Side-chain replacements in a minibinder directed at ribosomal protein uL11m

The target was the large ribosomal subunit protein uL11m, with the sequence: MSVKGVVRLRVLAGKAAPSPAIGQALGPLGVNMMEFCKSFNDRTSQFTPGIPIPVQLTAMNDRTFTYATKTPPTTWFLKKAAQVSAGSELAGQKEVGSVTLRHVYEIAKVKQQDELLDYIELESLCKSIIGTARSMGLKVVDK

The starting design was a helical minibinder of 86 residues: SIEEEVLKAILIIIKIVVDGRSKGFTISKRILSLLAKLVVKYRELVKEAKKSGNEEYYENEFGIIEDDLDDLNLLLRAEINKQKSQ

The predicted pose of the binder on its target:
Amino acid sequence: MSVKGVVRLRVLAGKAAPSPAIGQALGPLGVNMMEFCKSFNDRTSQFTPGIPIPVQLTAMNDRTFTYATKTPPTTWFLKKAAQVSAGSELAGQKEVGSVTLRHVYEIAKVKQQDELLDYIELESLCKSIIGTARSMGLKVVDK
Amino acid sequence: SIEEEVLKAILIIIKIVVDGRSKGFTISKRILSLLAKLVVKYRELVKEAKKSGNEEYYENEFGIIEDDLDDLNLLLRAEINKQKSQ
Repeated sequence: MSVKGVVRLRVLAGKAAPSPAIGQALGPLGVNMMEFCKSFNDRTSQFTPGIPIPVQLTAMNDRTFTYATKTPPTTWFLKKAAQVSAGSELAGQKEVGSVTLRHVYEIAKVKQQDELLDYIELESLCKSIIGTARSMGLKVVDK
Repeated sequence: SIEEEVLKAILIIIKIVVDGRSKGFTISKRILSLLAKLVVKYRELVKEAKKSGNEEYYENEFGIIEDDLDDLNLLLRAEINKQKSQ
């Protein structure tokens, strides 16, 4: 069987439901939208509802599909840790909030689960996340 | 807006690449290829969003690009940081 198509979505954990975005992505592939939503919600039931989960869905010509999920974006984690709805517009000029090295470590452990990032040593990934935090205007504190 | 946040993310990554090269660091073909693909995808999406009234769909597509740029940022910084320690 050959691949009919691959589509990417950002879906909220536990809250997948038919929507214009999901319908427009899955409709042309012949994927059962309700089947996907139910599977995704069951699979993500262990997470806090509403967390944005990147999804890559592969549809097959026989109307079956598979999908892989990735961990939430680093910037989402950093915003949550800093309790800030958005980063600074002028990164490095004003600090909007702060995150601790403990936050950075926990985020790195989660992000390291992604296949794309799993070869990066934890310390190196922490340094990358610190860089991202500073680009957002967040202060990184040692607590 | 999500469109503006994606542009900011692209510009940050470009700055990291330019600064890294000016300091003599090597930026892998993998990183440069990923960046080029995302910039092209972003520009095409901006054009499509202007033609269409389906804002909810395009916010999702911009979000997907934002997620990929987030990963690219981590990879790029990791590559540069490894060279600093050598």

The site ran from a basic region of the target (Arg8, Arg10, Lys70 and Lys111), past Thr74 and Thr75, to a hydrophobic patch formed by loop residues Leu116, Leu117, Tyr119 and Ile120 and the helix bearing Ser124 to Ser135. The binder met it mainly through its third helix. All structures and binding effects described here were computed rather than measured, and however plausible, they remain predictions. Each mutant was compared with the parent sequence, meaning the best design up to that point.

1. Binder Arg30, which hydrogen-bonded to target Tyr119 from the second helix, was changed to Trp. Predicted affinity was about the same, and the parent sequence was kept. The indole only grazed Tyr119, suggesting that the original bond had contributed little.

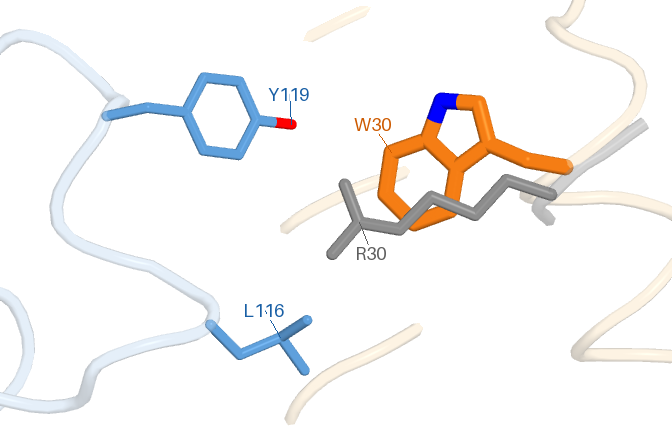
Arg30 to Trp beside target Leu116 and Tyr119, with the old side chain in gray, the new one in orange and target residues in blue. In every panel, a dashed line is a polar contact in that particular model; the text follows the consensus of the predictions, so the two can differ.

2. Glu66 to Asp shortened a third-helix side chain that formed a salt bridge with target Arg10. Computed binding held level, so the replacement was not adopted. Asp66 scarcely reached Arg10, while binder Asn73 gained a hydrogen bond to target Thr132. The bridge may have been dispensable because binder Asp67 also paired with Arg10.

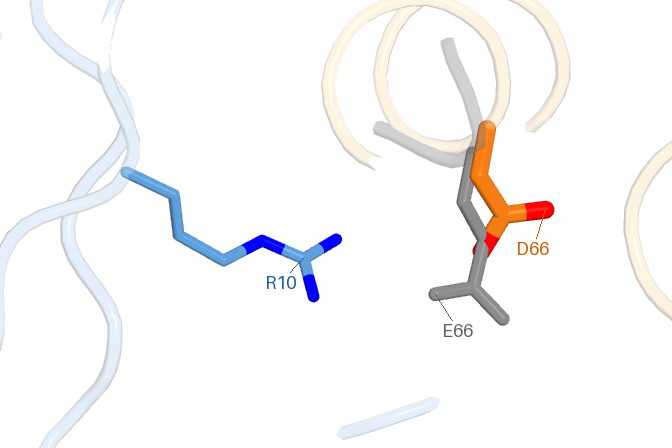
Glu66 to Asp, with target Arg10.

3. Binder Asp70 was replaced by Met. The aspartate had rested against target Pro73 and Thr74, hydrogen-bonding to the Thr74 side chain and the backbone of Thr74 and Thr75. Predicted affinity fell, and the mutant was discarded. Met70 lay against Thr75 without those bonds, and binder Asp71 lost contact with target Leu116. A thioether probably could not substitute for a carboxylate accepting hydrogen bonds at the start of a target helix.

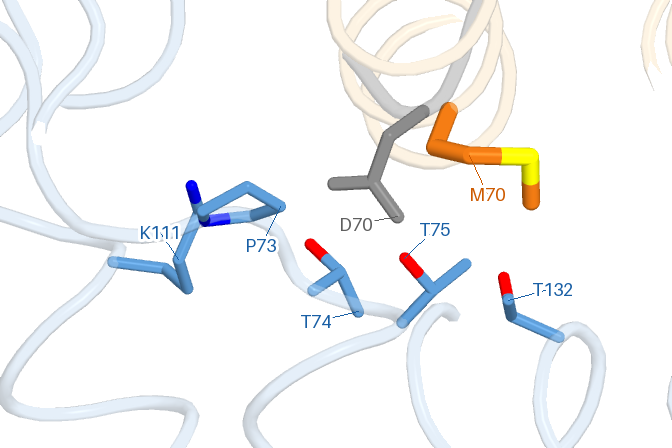
Asp70 to Met among target Pro73, Thr74, Thr75, Lys111 and Thr132.

4. Lys41 to Met removed a positive charge on the binder's second helix that lay near target Arg8. The mutant was about as likely to bind, by the model, and Lys41 stayed. Met41 made no lasting contact with the target, and the repulsion it relieved had presumably been weak.

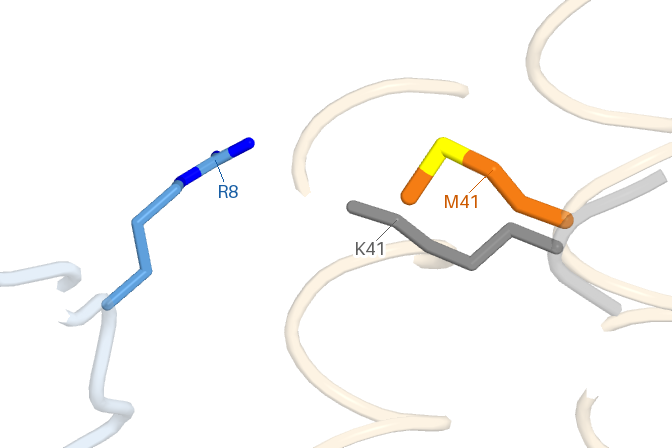
Lys41 to Met, with target Arg8.

5. Binder Arg77, which lay along target Ser128 and Gly131 and hydrogen-bonded to Ser135 and the Gly131 backbone, was changed to Ser. Predicted binding was weaker, so the arginine was retained. Ser77 touched only Ser128, and neighbouring contacts rearranged. The likely cause was reach, since serine was too short to follow the target helix as arginine had.

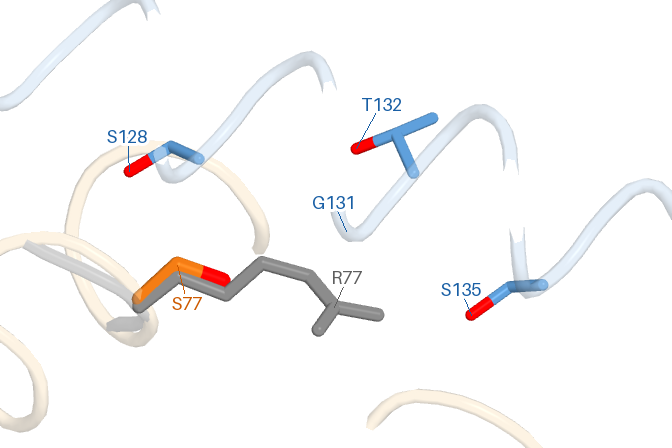
Arg77 to Ser against target Ser128, Gly131, Thr132 and Ser135.

6. This mutant combined Ile10 to Val, Ile12 to Lys, Asn54 to Ser and Glu56 to Ser. In the parent sequence, Ile10 had no stable partner, Ile12 brushed target Ser135, Asn54 hydrogen-bonded to target Gln24, and Glu56 touched target Pro20. Predicted affinity showed no clear change, and none of the replacements was kept. Val10 and both serines were free of the target, whereas Lys12 bonded to the Ser135 backbone. Binder Arg77 lost its bond to Ser135, but binder Tyr57 and Asn73 gained bonds to target Gln24 and Thr132, respectively. Gains and losses may have cancelled.

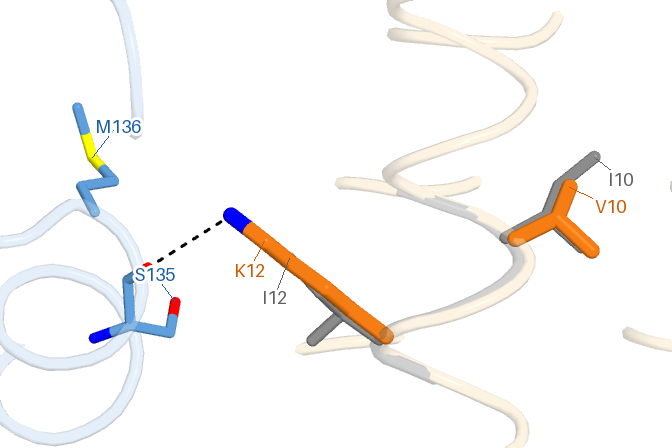
Ile12 to Lys and Ile10 to Val, with target Ser135 and Met136.

7. Leu74 to Tyr enlarged a binder residue nestled among target Thr74, Leu117, Leu125, Ser128 and Ile129. Computed binding was essentially unchanged, and the parent sequence stood. Tyr74 kept most of those neighbours, reached target Lys111 and hydrogen-bonded to Thr74, while binder Asp70 lost its bond to the target Thr75 backbone. The pocket apparently accepted a ring, but at some cost to nearby contacts.

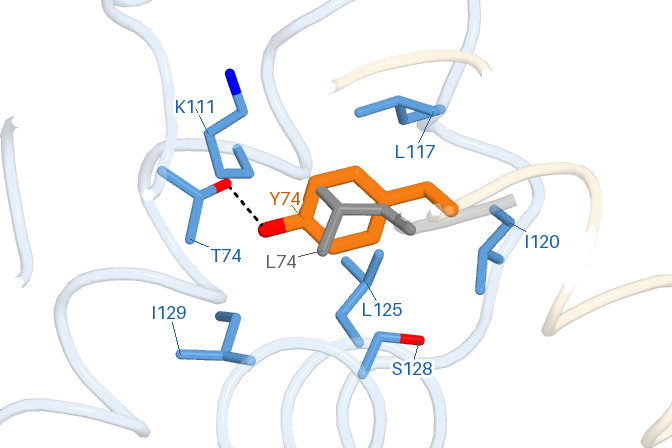
Leu74 to Tyr among target Thr74, Lys111, Leu117, Ile120, Leu125, Ser128 and Ile129.

8. Gly63, in the binder's third helix and in only marginal contact with target Arg10, was changed to Leu. Predicted affinity rose, and the mutant became the parent sequence. Leu63 lay against Arg10, and binder Asn60 and Asn73 gained hydrogen bonds to the target's Arg8 backbone and Thr132, respectively, although binder Asp71 lost its bridge to target Lys111. Leucine probably covered the aliphatic part of the arginine, and may also have steadied the helix, which glycine does poorly.

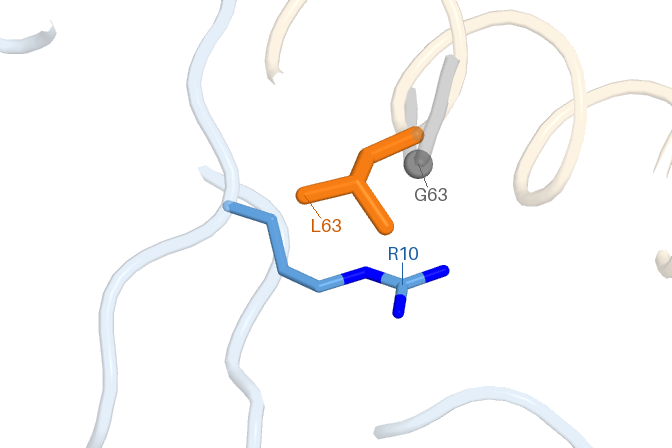
Gly63 to Leu, with target Arg10.

9. Leu63 to Trp, Asp68 to Gln, Asp71 to Ile and Asn73 to Thr were made together. On the target, Leu63 had touched Arg10, Asp68 had paired with Arg8, Asp71 had paired with Lys70 and touched Leu116, and Asn73 had bonded to Thr132. The mutant was far less likely to bind, by the model, and was rejected. It could not be placed reliably on the target, so its contacts were unknown. Removing acids that faced the basic region was a plausible cause, but the effects of the replacements could not be separated.

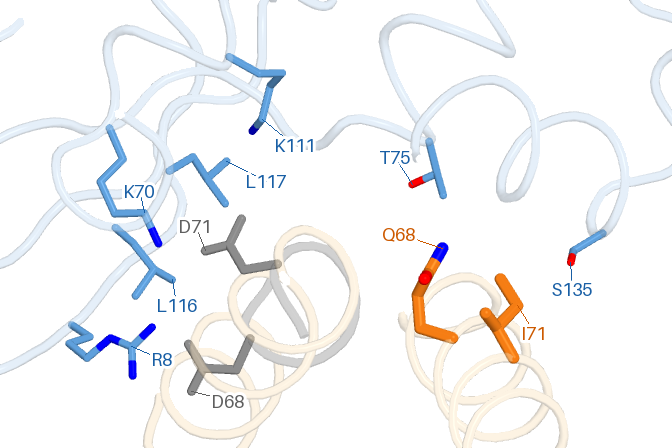
Asp71 to Ile and Asp68 to Gln, with the mutant laid onto the parent's pose near target Arg8, Lys70, Lys111 and Leu116.

10. Ala9 to Tyr altered a position on the binder's first helix that had no persistent target contact. Computed binding went up, and the replacement was carried forward. Tyr9 leaned on target Thr75, and salt bridges formed from binder Glu5 to target Lys79 and from binder Asp70 to target Lys111, though binder Leu74 lost some contacts. The larger side chain seemed to bring the first helix into the interface.

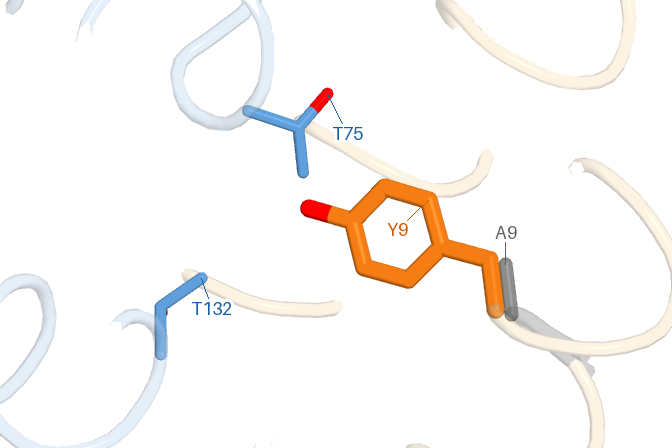
Ala9 to Tyr, with target Thr75 and Thr132.

11. Binder Tyr9, now resting on target Thr75, was changed to Ser. Predicted affinity was lower, and the tyrosine stayed. Ser9 found no regular partner, and the bridges from binder Glu5 and Glu66 to target Lys79 and Arg10 disappeared. As both alanine and serine fared worse than tyrosine, the position appeared to need bulk, for which a hydroxyl alone was no substitute.

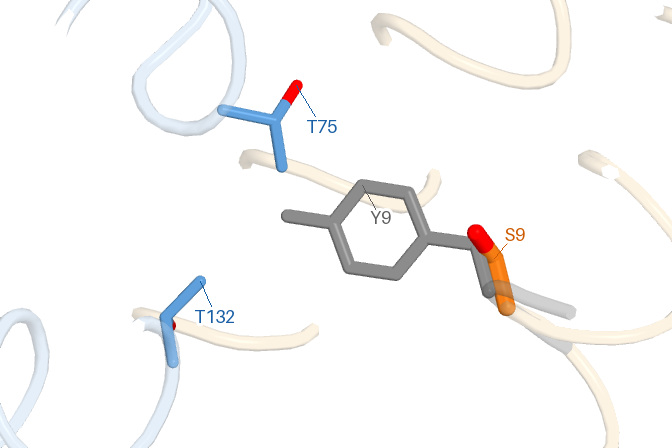
Tyr9 to Ser, with target Thr75 and Thr132.

12. The next mutant carried Arg30 to Glu, Glu66 to Lys, Asp70 to Ser and Asp71 to Ala. Arg30 had skimmed target Leu116, and the acids had paired with target Arg10, Lys111 and Lys70, respectively, with Asp70 also bonding to target Thr74 and Thr75. Predicted binding was much weaker, and the parent sequence was kept. The binder shifted on the target, with Ser70 bonding to Ser128, Ala71 just reaching Leu117 and Ile120, and Glu30 and Lys66 unengaged. Lost charge complementarity was the likely cause, although no single replacement could be blamed.

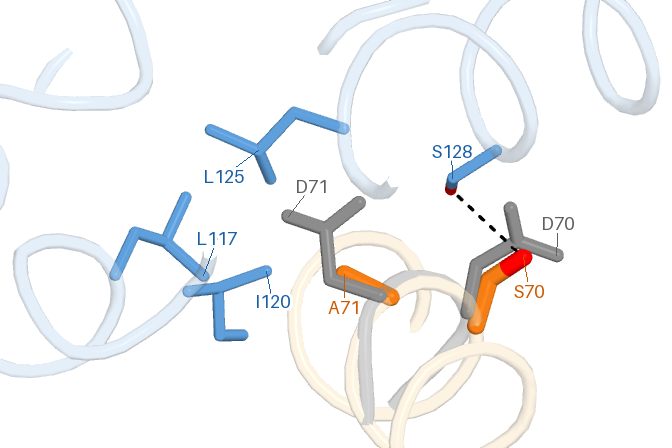
Asp70 to Ser and Asp71 to Ala, with the parent laid onto the new pose beside target Leu117, Ile120, Leu125 and Ser128.

13. Ile12 to Asp, Asn73 to Glu, Leu75 to Tyr and Asn81 to Gln were combined. Ile12 had touched target Ser135, Leu75 had covered target Leu116, Leu117 and Tyr119, and the asparagines had bonded to target Thr132 and Ser128, respectively. Predicted affinity fell sharply, and the set was dropped. Asp12 and Glu73 had no stable partners, Gln81 hardly met target Lys127, and Tyr75 lay on target Leu116 and Ile120. Binder Glu5 and Tyr9 also lost their contacts. The new acids may have suited this uncharged stretch of the target poorly, but neither was tested alone.

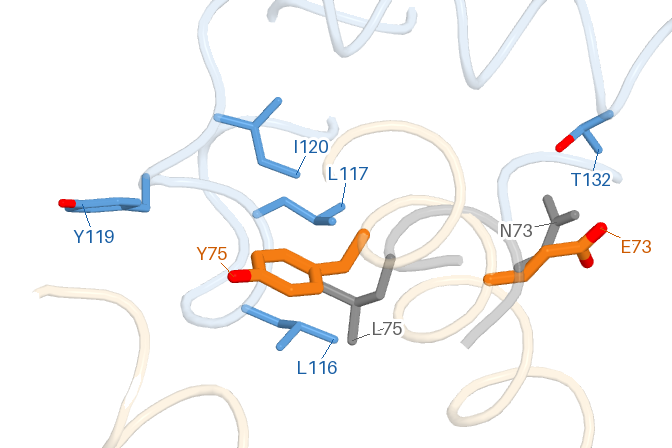
Leu75 to Tyr and Asn73 to Glu, with target Leu116, Leu117, Tyr119, Ile120 and Thr132.

14. Glu44 to Lys, Glu48 to Lys, Leu75 to Gln and Ala78 to Asn were introduced together. The second-helix glutamates had no lasting target contacts, whereas Leu75 met target Leu116, Leu117 and Tyr119, and Ala78 met target Ile120. Predicted affinity was higher, and all four entered the parent sequence. Gln75 hydrogen-bonded to the Leu116 backbone, and Asn78 bonded to target Ser124 while still touching Ile120. Binder Asn81 also engaged target Ser124 and Lys127, although binder Asp70 and Arg77 each lost a bond to the target backbone. The new polar network probably helped, but a longer-range effect of the lysines, which stayed clear of the target, could not be excluded.

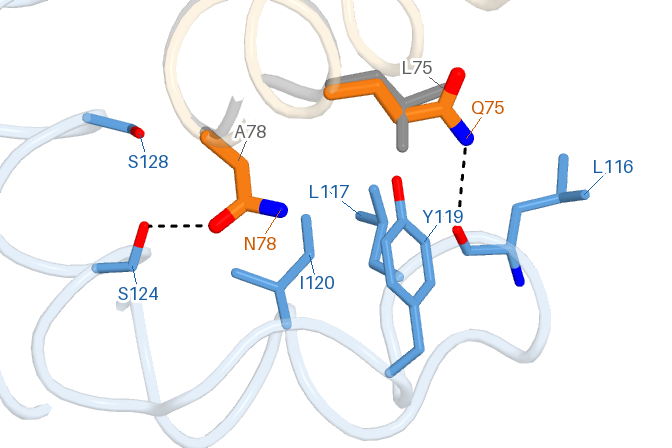
Leu75 to Gln and Ala78 to Asn, with target Leu116, Leu117, Tyr119, Ile120, Ser124 and Ser128.

15. Glu5 to Gln, Tyr9 to Phe, Leu74 to Phe and Gln75 to Ser were made as a set. On the target, Glu5 had paired with Lys79, Tyr9 had touched Thr75, Leu74 had sat among Leu117, Leu125 and Ser128, and Gln75 had bonded to the Leu116 backbone. Computed binding went down steeply, so none was retained. Phe9 still touched Thr75 and Phe74 made broader contact, but Gln5 barely reached Lys79 and Ser75 was unengaged. Binder Asn78 and Asn81 lost their bonds to target Ser124. Added nonpolar contact apparently failed to offset these polar losses, though individual contributions were unresolved.

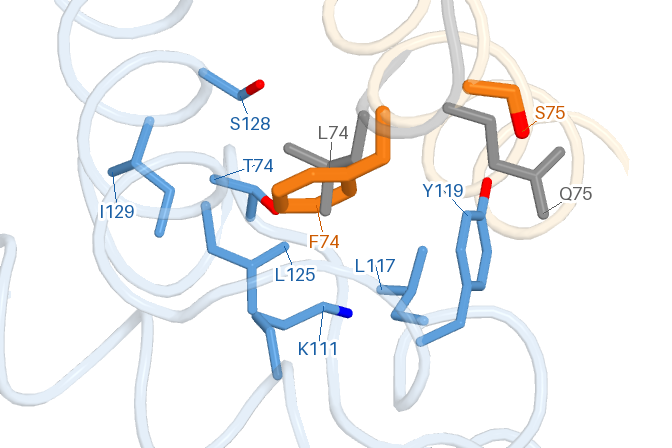
Leu74 to Phe and Gln75 to Ser among target Thr74, Lys111, Leu117, Tyr119, Leu125, Ser128 and Ile129.

16. Binder Asn78, which touched target Ile120 and hydrogen-bonded to target Ser124, was changed to Leu. The mutant was less likely to bind, by the model, and Asn78 was kept. Leu78 touched both residues but could not form the bond, and binder Gln75 and Asn81 lost their bonds to the target backbone. Since leucine and asparagine are similar in size, the amide was probably what mattered.

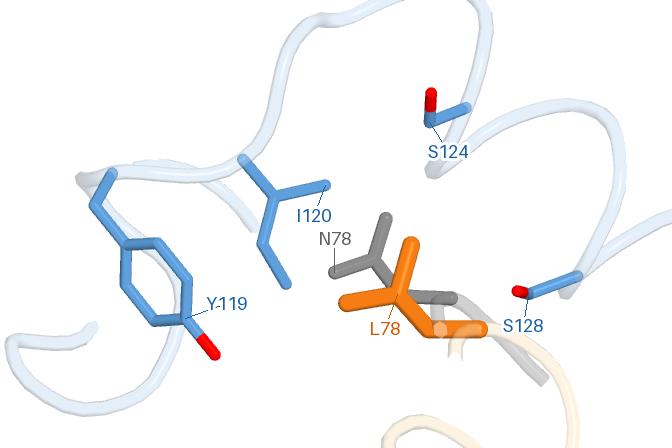
Asn78 to Leu, with target Tyr119, Ile120, Ser124 and Ser128.

The best design overall was mutant 14, with the sequence: SIEEEVLKYILIIIKIVVDGRSKGFTISKRILSLLAKLVVKYRKLVKKAKKSGNEEYYENEFLIIEDDLDDLNLQLRNEINKQKSQ

It carried Ala9 to Tyr, Glu44 to Lys, Glu48 to Lys, Gly63 to Leu, Leu75 to Gln and Ala78 to Asn. Its predicted binding was far stronger than that of the starting design, and its interface was modelled with confidence.

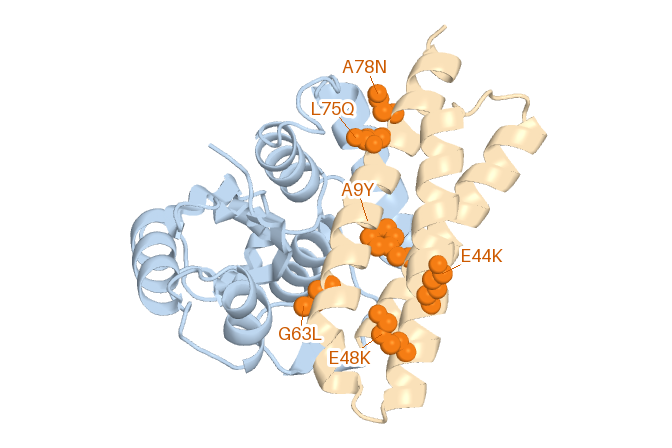
The final complex, with the target in pale blue, the binder in pale orange and the side chains that differ from the start as orange spheres.

Taken together, the predictions favored a binder whose third helix matched each part of the site in turn. Towards the basic region, they favored acids at binder positions 67, 68 and 71, facing target Arg10, Arg8 and Lys70, although none was tested singly, and leucine over glycine at 63. In the middle, they favored binder Asp70 as a hydrogen-bond acceptor at target Thr74 and the long Arg77 along the target helix, with leucine or tyrosine equally acceptable in the pocket at 74. At the far end, they favored amides at binder positions 75, 78 and 81 bonding to the target's Leu116 backbone and Ser124, with the clearest evidence for Asn78. On the first helix, they favored a bulky Tyr9 against target Thr75, accompanied by Glu5 near target Lys79. Single replacements at binder positions 30, 41 and 66 mattered little. The predictions disfavored small residues at 9 and 77, nonpolar ones at 70 and 78, and combined replacements that removed several interface acids or disrupted the hydrogen bonds to the target helix.